# Substitutions in a minibinder against a BRCT domain-containing protein

The target is a BRCT domain-containing protein from Pseudomonadota, or possibly one domain of it: MVANKFAVLYATQHRLDTRAMQTLLGICTGIAVDDHINDKEIVFLKTWLNENSSVAEYWPGSSIAARIDTILADGIITQEEKEDLLSLLRDITGNNFSETGAAAPDAPAPPIDDDPSIYFRNMLFCFTGRFFYGTRPACERVILNMGGMAVDNVSKKLNYLVIGALIEPSWAHTTYGRKIESAMKHKEAGSEISIVSEQQWTQAVADCARRN

The starting design is a 74-residue helical minibinder: DRERREEELFREFGRAFMRFFRAFLREFDENGDMDPDDFIKFFRKFMKQFRKNYPEGYPDFGSQFLRFFRFFFQ

The site is mostly helical. Binder helix 1 runs along target residues Thr18 to Ile31, past Gly26 and Gly30, to an acidic patch formed by Asp34 and Glu41. Phenylalanines on binder helix 3 cover the target surface around Phe44 and Trp48.

All structures and binding changes here come from a computational model's assessment of each interface, and none is measured. Each variant is compared with the parent sequence, meaning the best design up to that point.

## E3Q/R15E

E3Q/R15E leaves predicted binding about the same, so the parent sequence stays. Binder position 3 has no stable contact either way. Glu15 lies against target Gly26 and Thr29 as arginine did, though without the backbone hydrogen bond to Gly26, which suggests that charge matters little here.

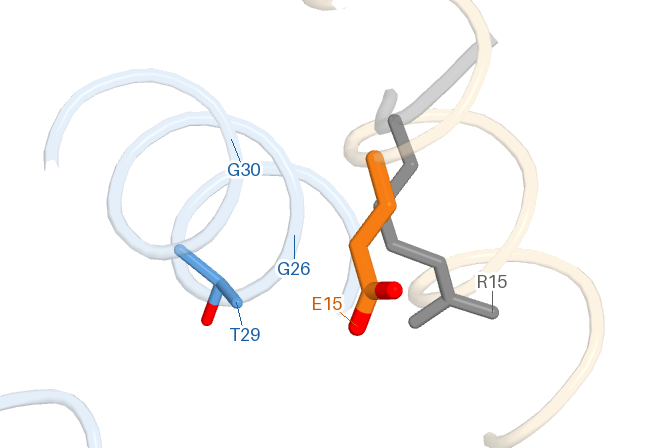
R15E beside target Gly26, Thr29 and Gly30, with the old side chain gray, the new one orange and target residues blue. Each close-up shows one of several predicted models, with close polar atoms joined by dashes; some don't hold up in repeat predictions, and the text doesn't count them.

## M18N

M18N is a poorer predicted binder and is dropped. The binder's Met18 nestles among target Ile27, Gly30, Ile31, Glu41 and Phe44, whereas the variant cannot be placed reliably. Asparagine is probably too short and polar for this largely hydrophobic surface.

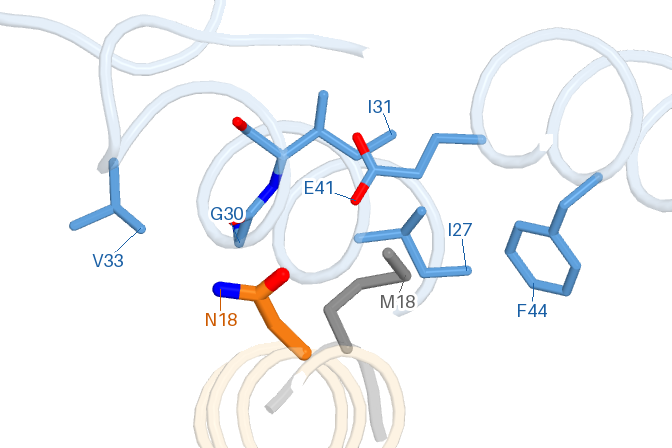
M18N laid onto the earlier pose, with target Ile27, Gly30, Ile31, Glu41 and Phe44.

## M18N/R22N

M18N/R22N also gives a poorer predicted binder with an uncertain pose. In the parent sequence, Arg22 forms salt bridges with target Asp34 and Glu41 and hydrogen bonds to the backbone of Gly30, Ile31 and His36. Asparagine lacks that reach and charge, but M18N is harmful alone, so the cost of R22N is unknown.

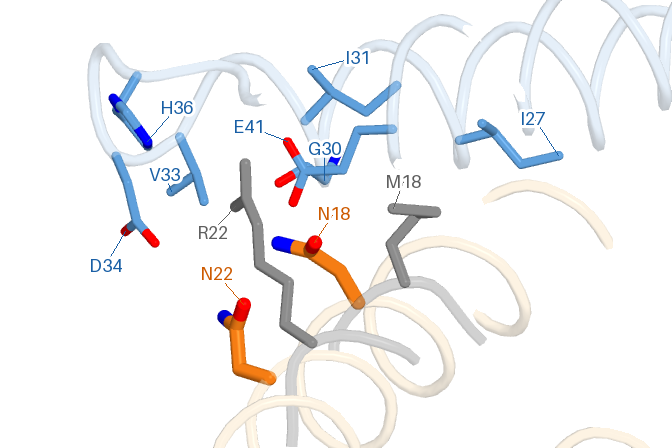
M18N/R22N laid onto the earlier pose, with target Ile27, Ile31, Asp34, His36 and Glu41.

## F10R/R22K

With F10R/R22K, the design is a comparable predicted binder, and the pair is not adopted. Binder Lys22 keeps both salt bridges and the hydrogen bonds to target Ile31 and His36. Binder Arg10 touches target Arg19 as phenylalanine did, but brings two positive charges together. The substitutions may each be neutral, or they may cancel.

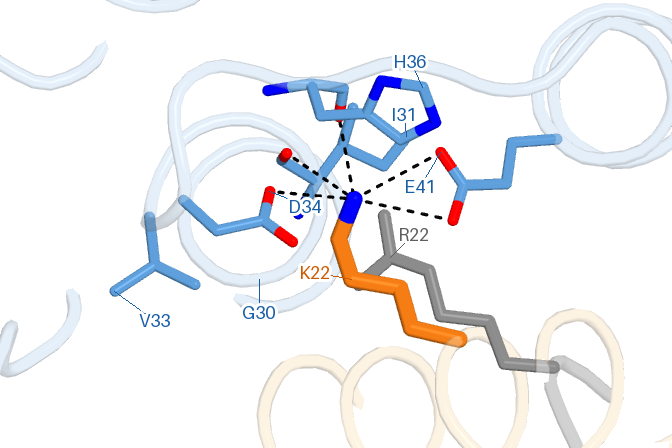
R22K among target Ile31, Asp34, His36 and Glu41.

## R15I

R15I is a better predicted binder and becomes the parent sequence. The contacts do not explain why, since binder Ile15 keeps the same packing against target Gly26 and Thr29 and the same backbone hydrogen bond. A compact hydrophobic side chain plausibly suits the flat surface that a glycine leaves on a helix.

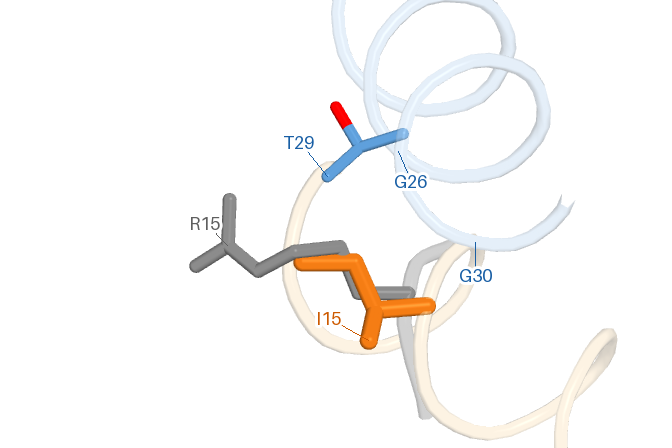
R15I against target Gly26, Thr29 and Gly30.

## Q64H

Q64H makes no appreciable difference to predicted binding and is not kept. Both side chains only graze target Asn52. A salt bridge appears between binder Arg67 and target Glu51, without evident benefit.

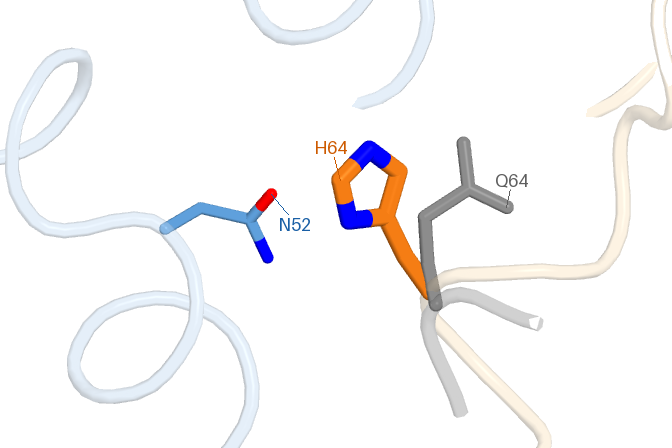
Q64H near target Asn52, with the old binder laid onto the new pose.

## I15N/R22L

I15N/R22L is a far poorer predicted binder, with no dependable pose. Leucine cannot reproduce the salt bridges from binder Arg22 to target Asp34 and Glu41, and asparagine puts a polar group where Ile15 met target Gly26 and Thr29. Either change could contribute.

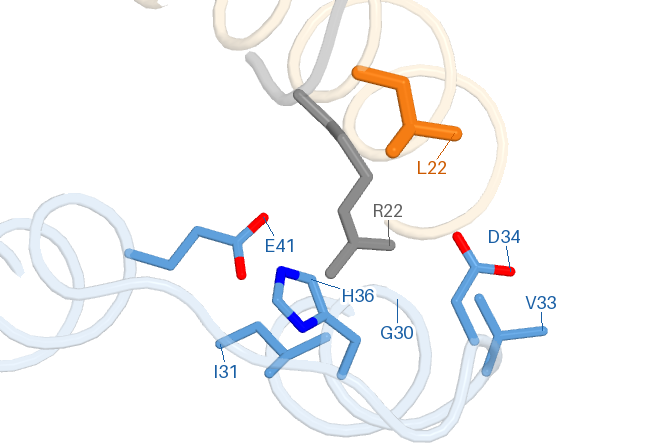
R22L laid onto the earlier pose, with target Ile31, Asp34, His36 and Glu41.

## E3L/F10N

E3L/F10N yields a poorer predicted binder. In the current parent sequence, Glu3 forms a salt bridge with target Arg15, which leucine loses. Binder Asn10 still touches target Arg19 but offers no aromatic face for it to lie on. Both losses are plausible causes.

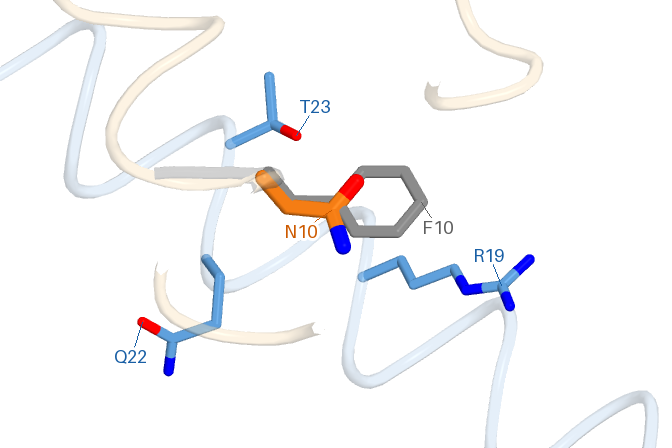
F10N beside target Arg19, Gln22 and Thr23.

## I15N/Q64Y

The I15N/Q64Y variant is a poorer predicted binder, and its placement is unreliable. Binder Gln64 only brushes target Asn52 and tolerates histidine, so suspicion falls on the loss of Ile15 against target Gly26 and Thr29. An effect of the bulky tyrosine cannot be excluded.

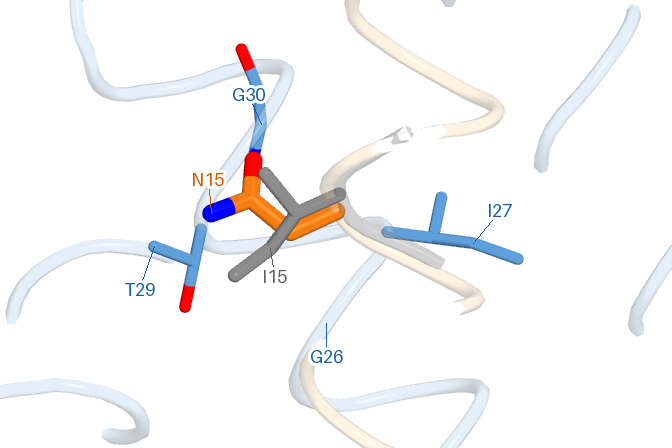
I15N with target Gly26, Ile27, Thr29 and Gly30.

## F10R/D38Q/R67K

F10R/D38Q/R67K makes a poorer predicted binder, with no trustworthy pose to inspect. Binder Asp38 and Arg67 have no persistent target contact in the parent sequence. That leaves repulsion between the new Arg10 and target Arg19 as a reasonable guess.

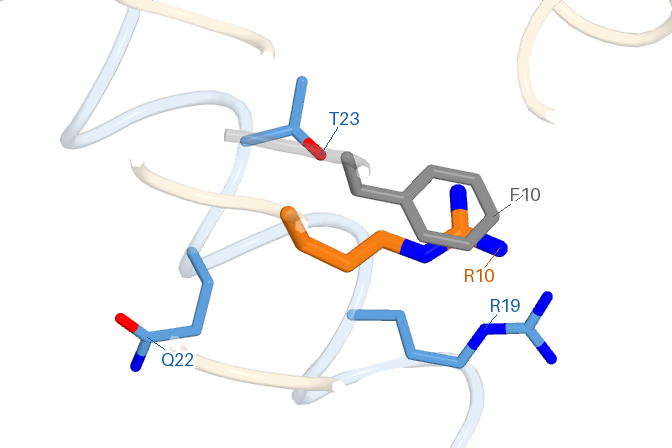
F10R near target Arg19, Gln22 and Thr23.

## F10R/Q74L

F10R/Q74L is likewise a poorer predicted binder whose pose is uncertain. The binder's terminal Gln74 has no regular partner, again pointing to the loss of Phe10 against target Arg19. If F10R is harmful, R22K may have offset it in the earlier neutral pair.

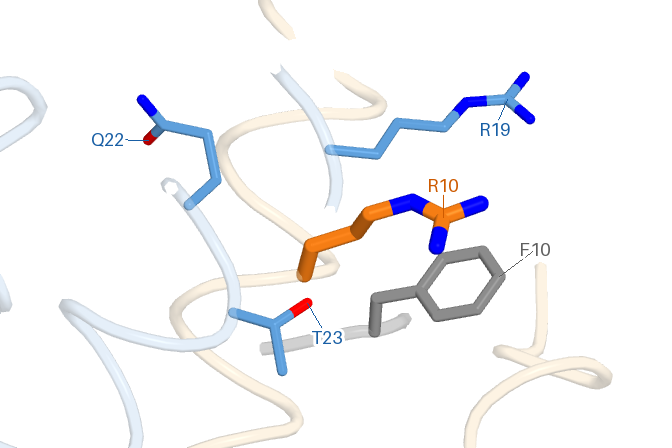
F10R with target Arg19, Gln22 and Thr23.

## E7L/R22K

E7L/R22K produces a better predicted binder, and both substitutions carry forward. Binder Leu7 retains glutamate's contacts with target Thr18 and Gln22 and adds Asp17 and Arg19. Binder Lys22 gives up the hydrogen bond to target Gly30 but preserves the salt bridges and settles against Ile31, Asp34 and Glu41. Closer packing at either position could account for the gain.

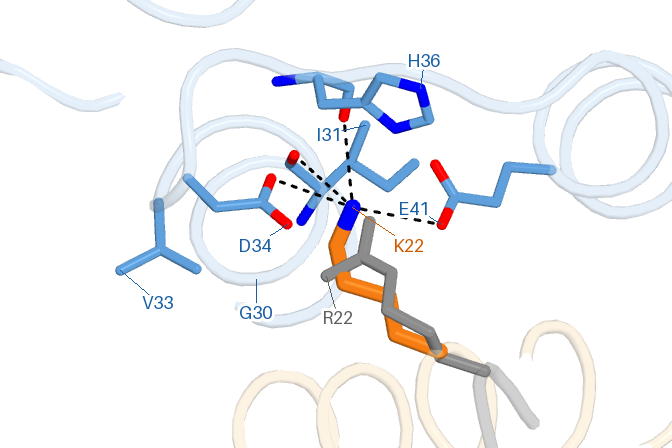
R22K with target Gly30, Ile31, Asp34, His36 and Glu41.

## F21N

F21N is a much poorer predicted binder. Binder Phe21 rests on target Glu41 and Phe44, while asparagine scarcely reaches Glu41. New contacts elsewhere, including a salt bridge from binder Arg26 to target Asp34, do not compensate. Because the substitution stands alone, it is good evidence that the predictions favor a large hydrophobic side chain here.

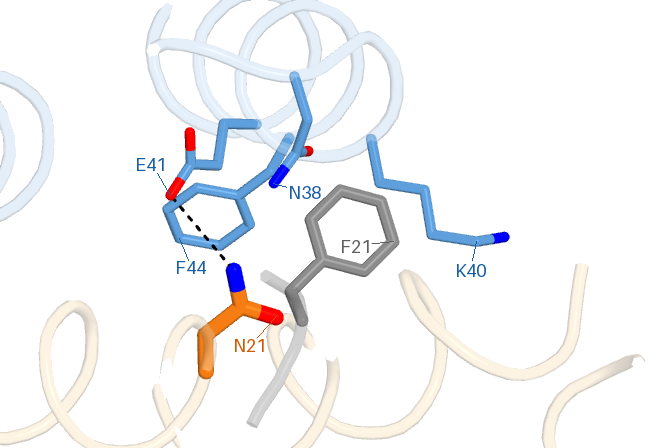
F21N near target Asn38, Lys40, Glu41 and Phe44.

## E8R/R11Y/Q64I

Together, E8R/R11Y/Q64I give a better predicted binder, which becomes the parent sequence. Binder Tyr11 keeps arginine's contacts with target Gln22 and Leu25, extends to Gly26, Ala103 and Ala104, and hydrogen bonds to Thr29. Neither Arg8 nor Ile64 of the binder engages the target steadily. Tyrosine is thus the likeliest contributor, although it is not tested alone.

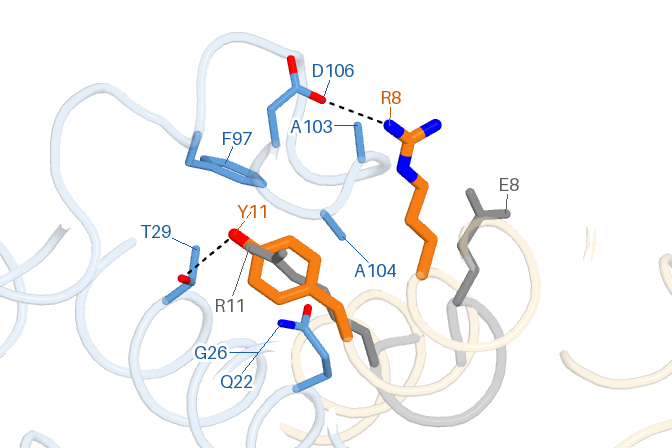
R11Y and E8R with target Gln22, Gly26, Thr29, Phe97, Ala103 and Ala104.

## R4D/K52E/F73Y

R4D/K52E/F73Y is a poorer predicted binder. Direct contacts explain little, as the only one lost at these positions is a glancing touch between binder Arg4 and target Gln13. The pose shifts, however, separating binder Phe68 from target Trp48 and Glu51, and binder Phe72 from target Phe44. Weaker aromatic packing may outweigh the contacts gained by binder Ile64 and Arg67.

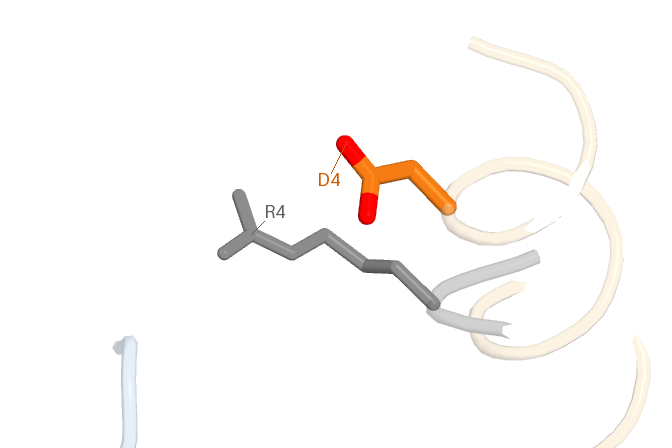
R4D, with the old binder laid onto the new pose and no target residue close enough to draw.

## D60E/F72N

With D60E/F72N, the design is a better predicted binder and replaces the parent sequence. Binder position 72 trades packing against target Val43, Phe44 and Thr47 for a hydrogen bond and packing with Lys40, while binder Glu60 just reaches target Leu16.

The pose also moves, adding hydrogen bonds from binder Asp29 to target Asn38 and from binder Tyr54 to target Arg19, at the cost of some helix 1 packing. The gain may come from this overall resettling, and cannot be assigned to either substitution.

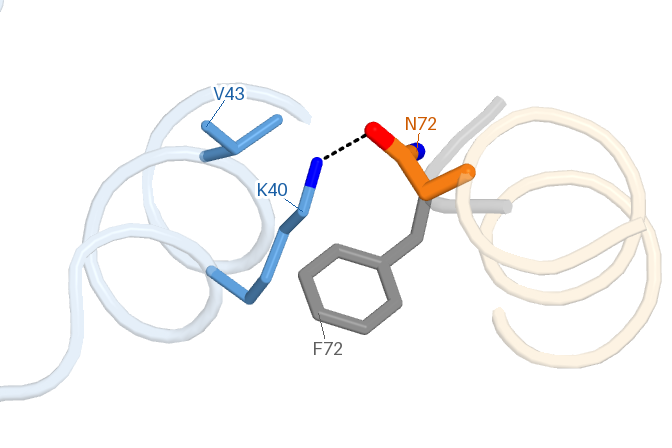
F72N near target Lys40 and Val43, with the old binder laid onto the new pose.

## Y11F/I15L/F73E

Y11F/I15L/F73E is a far poorer predicted binder and is discarded. Binder Phe11 loses the hydrogen bond to target Thr29 and the contact with Phe97. Binder Leu15 still touches target Gly26 and Thr29 but lacks the backbone hydrogen bond, and binder Glu73 gives up phenylalanine's contact with target Lys40. Several contacts with target Arg15 and Arg19 also disappear. Two of these substitutions look conservative, yet each coincides with a lost hydrogen bond, and the damage may be cumulative.

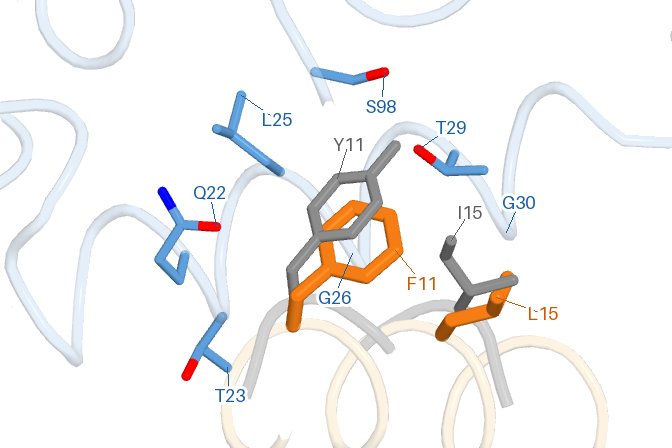
Y11F and I15L with target Gln22, Leu25, Gly26 and Thr29.

## The resulting design and what the target favors

The best design overall carries E7L/E8R/R11Y/R15I/R22K/D60E/Q64I/F72N and is a far better predicted binder than the start, with a confidently modelled interface.

Its sequence is: DRERRELRLFYEFGIAFMRFFKAFLREFDENGDMDPDDFIKFFRKFMKQFRKNYPEGYPEFGSIFLRFFRFNFQ

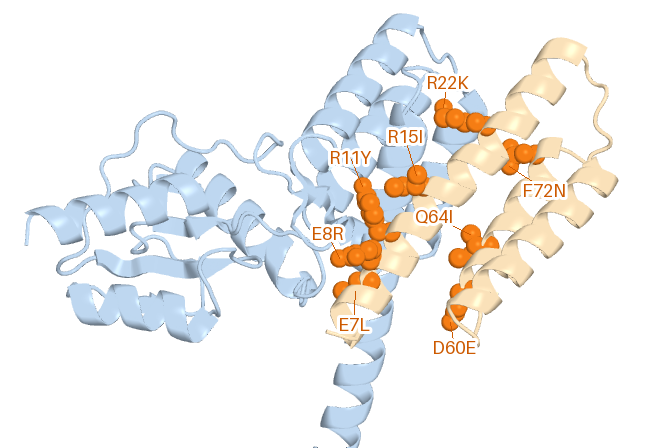
The whole final complex, with the target pale blue, the binder pale orange and side chains that differ from the start as orange spheres.

The predictions favor a mostly hydrophobic face on binder helix 1, with isoleucine at 15 over target Gly26 and methionine at 18 against target Ile27 and Ile31. They also favor phenylalanine at 21, although it is not among the steady contacts of the final pose. Single substitutions support all three choices.

Evidence from combined substitutions is less direct. It favors a long, positively charged side chain at binder position 22 for target Asp34 and Glu41, tyrosine at 11 to hydrogen bond with target Thr29, an aromatic ring at 10 against target Arg19, and leucine at 7 near target Thr18. On binder helix 3, Phe61, Phe65 and Phe68 cover the patch around target Phe44, while position 72 can be polar beside target Lys40.

The predictions argue against asparagine at binder positions 18 and 21, and probably at 10 and 15. They also suggest avoiding a positive charge at 10, a neutral residue at 22, and the assumption that look-alike side chains at 11 and 15 are interchangeable.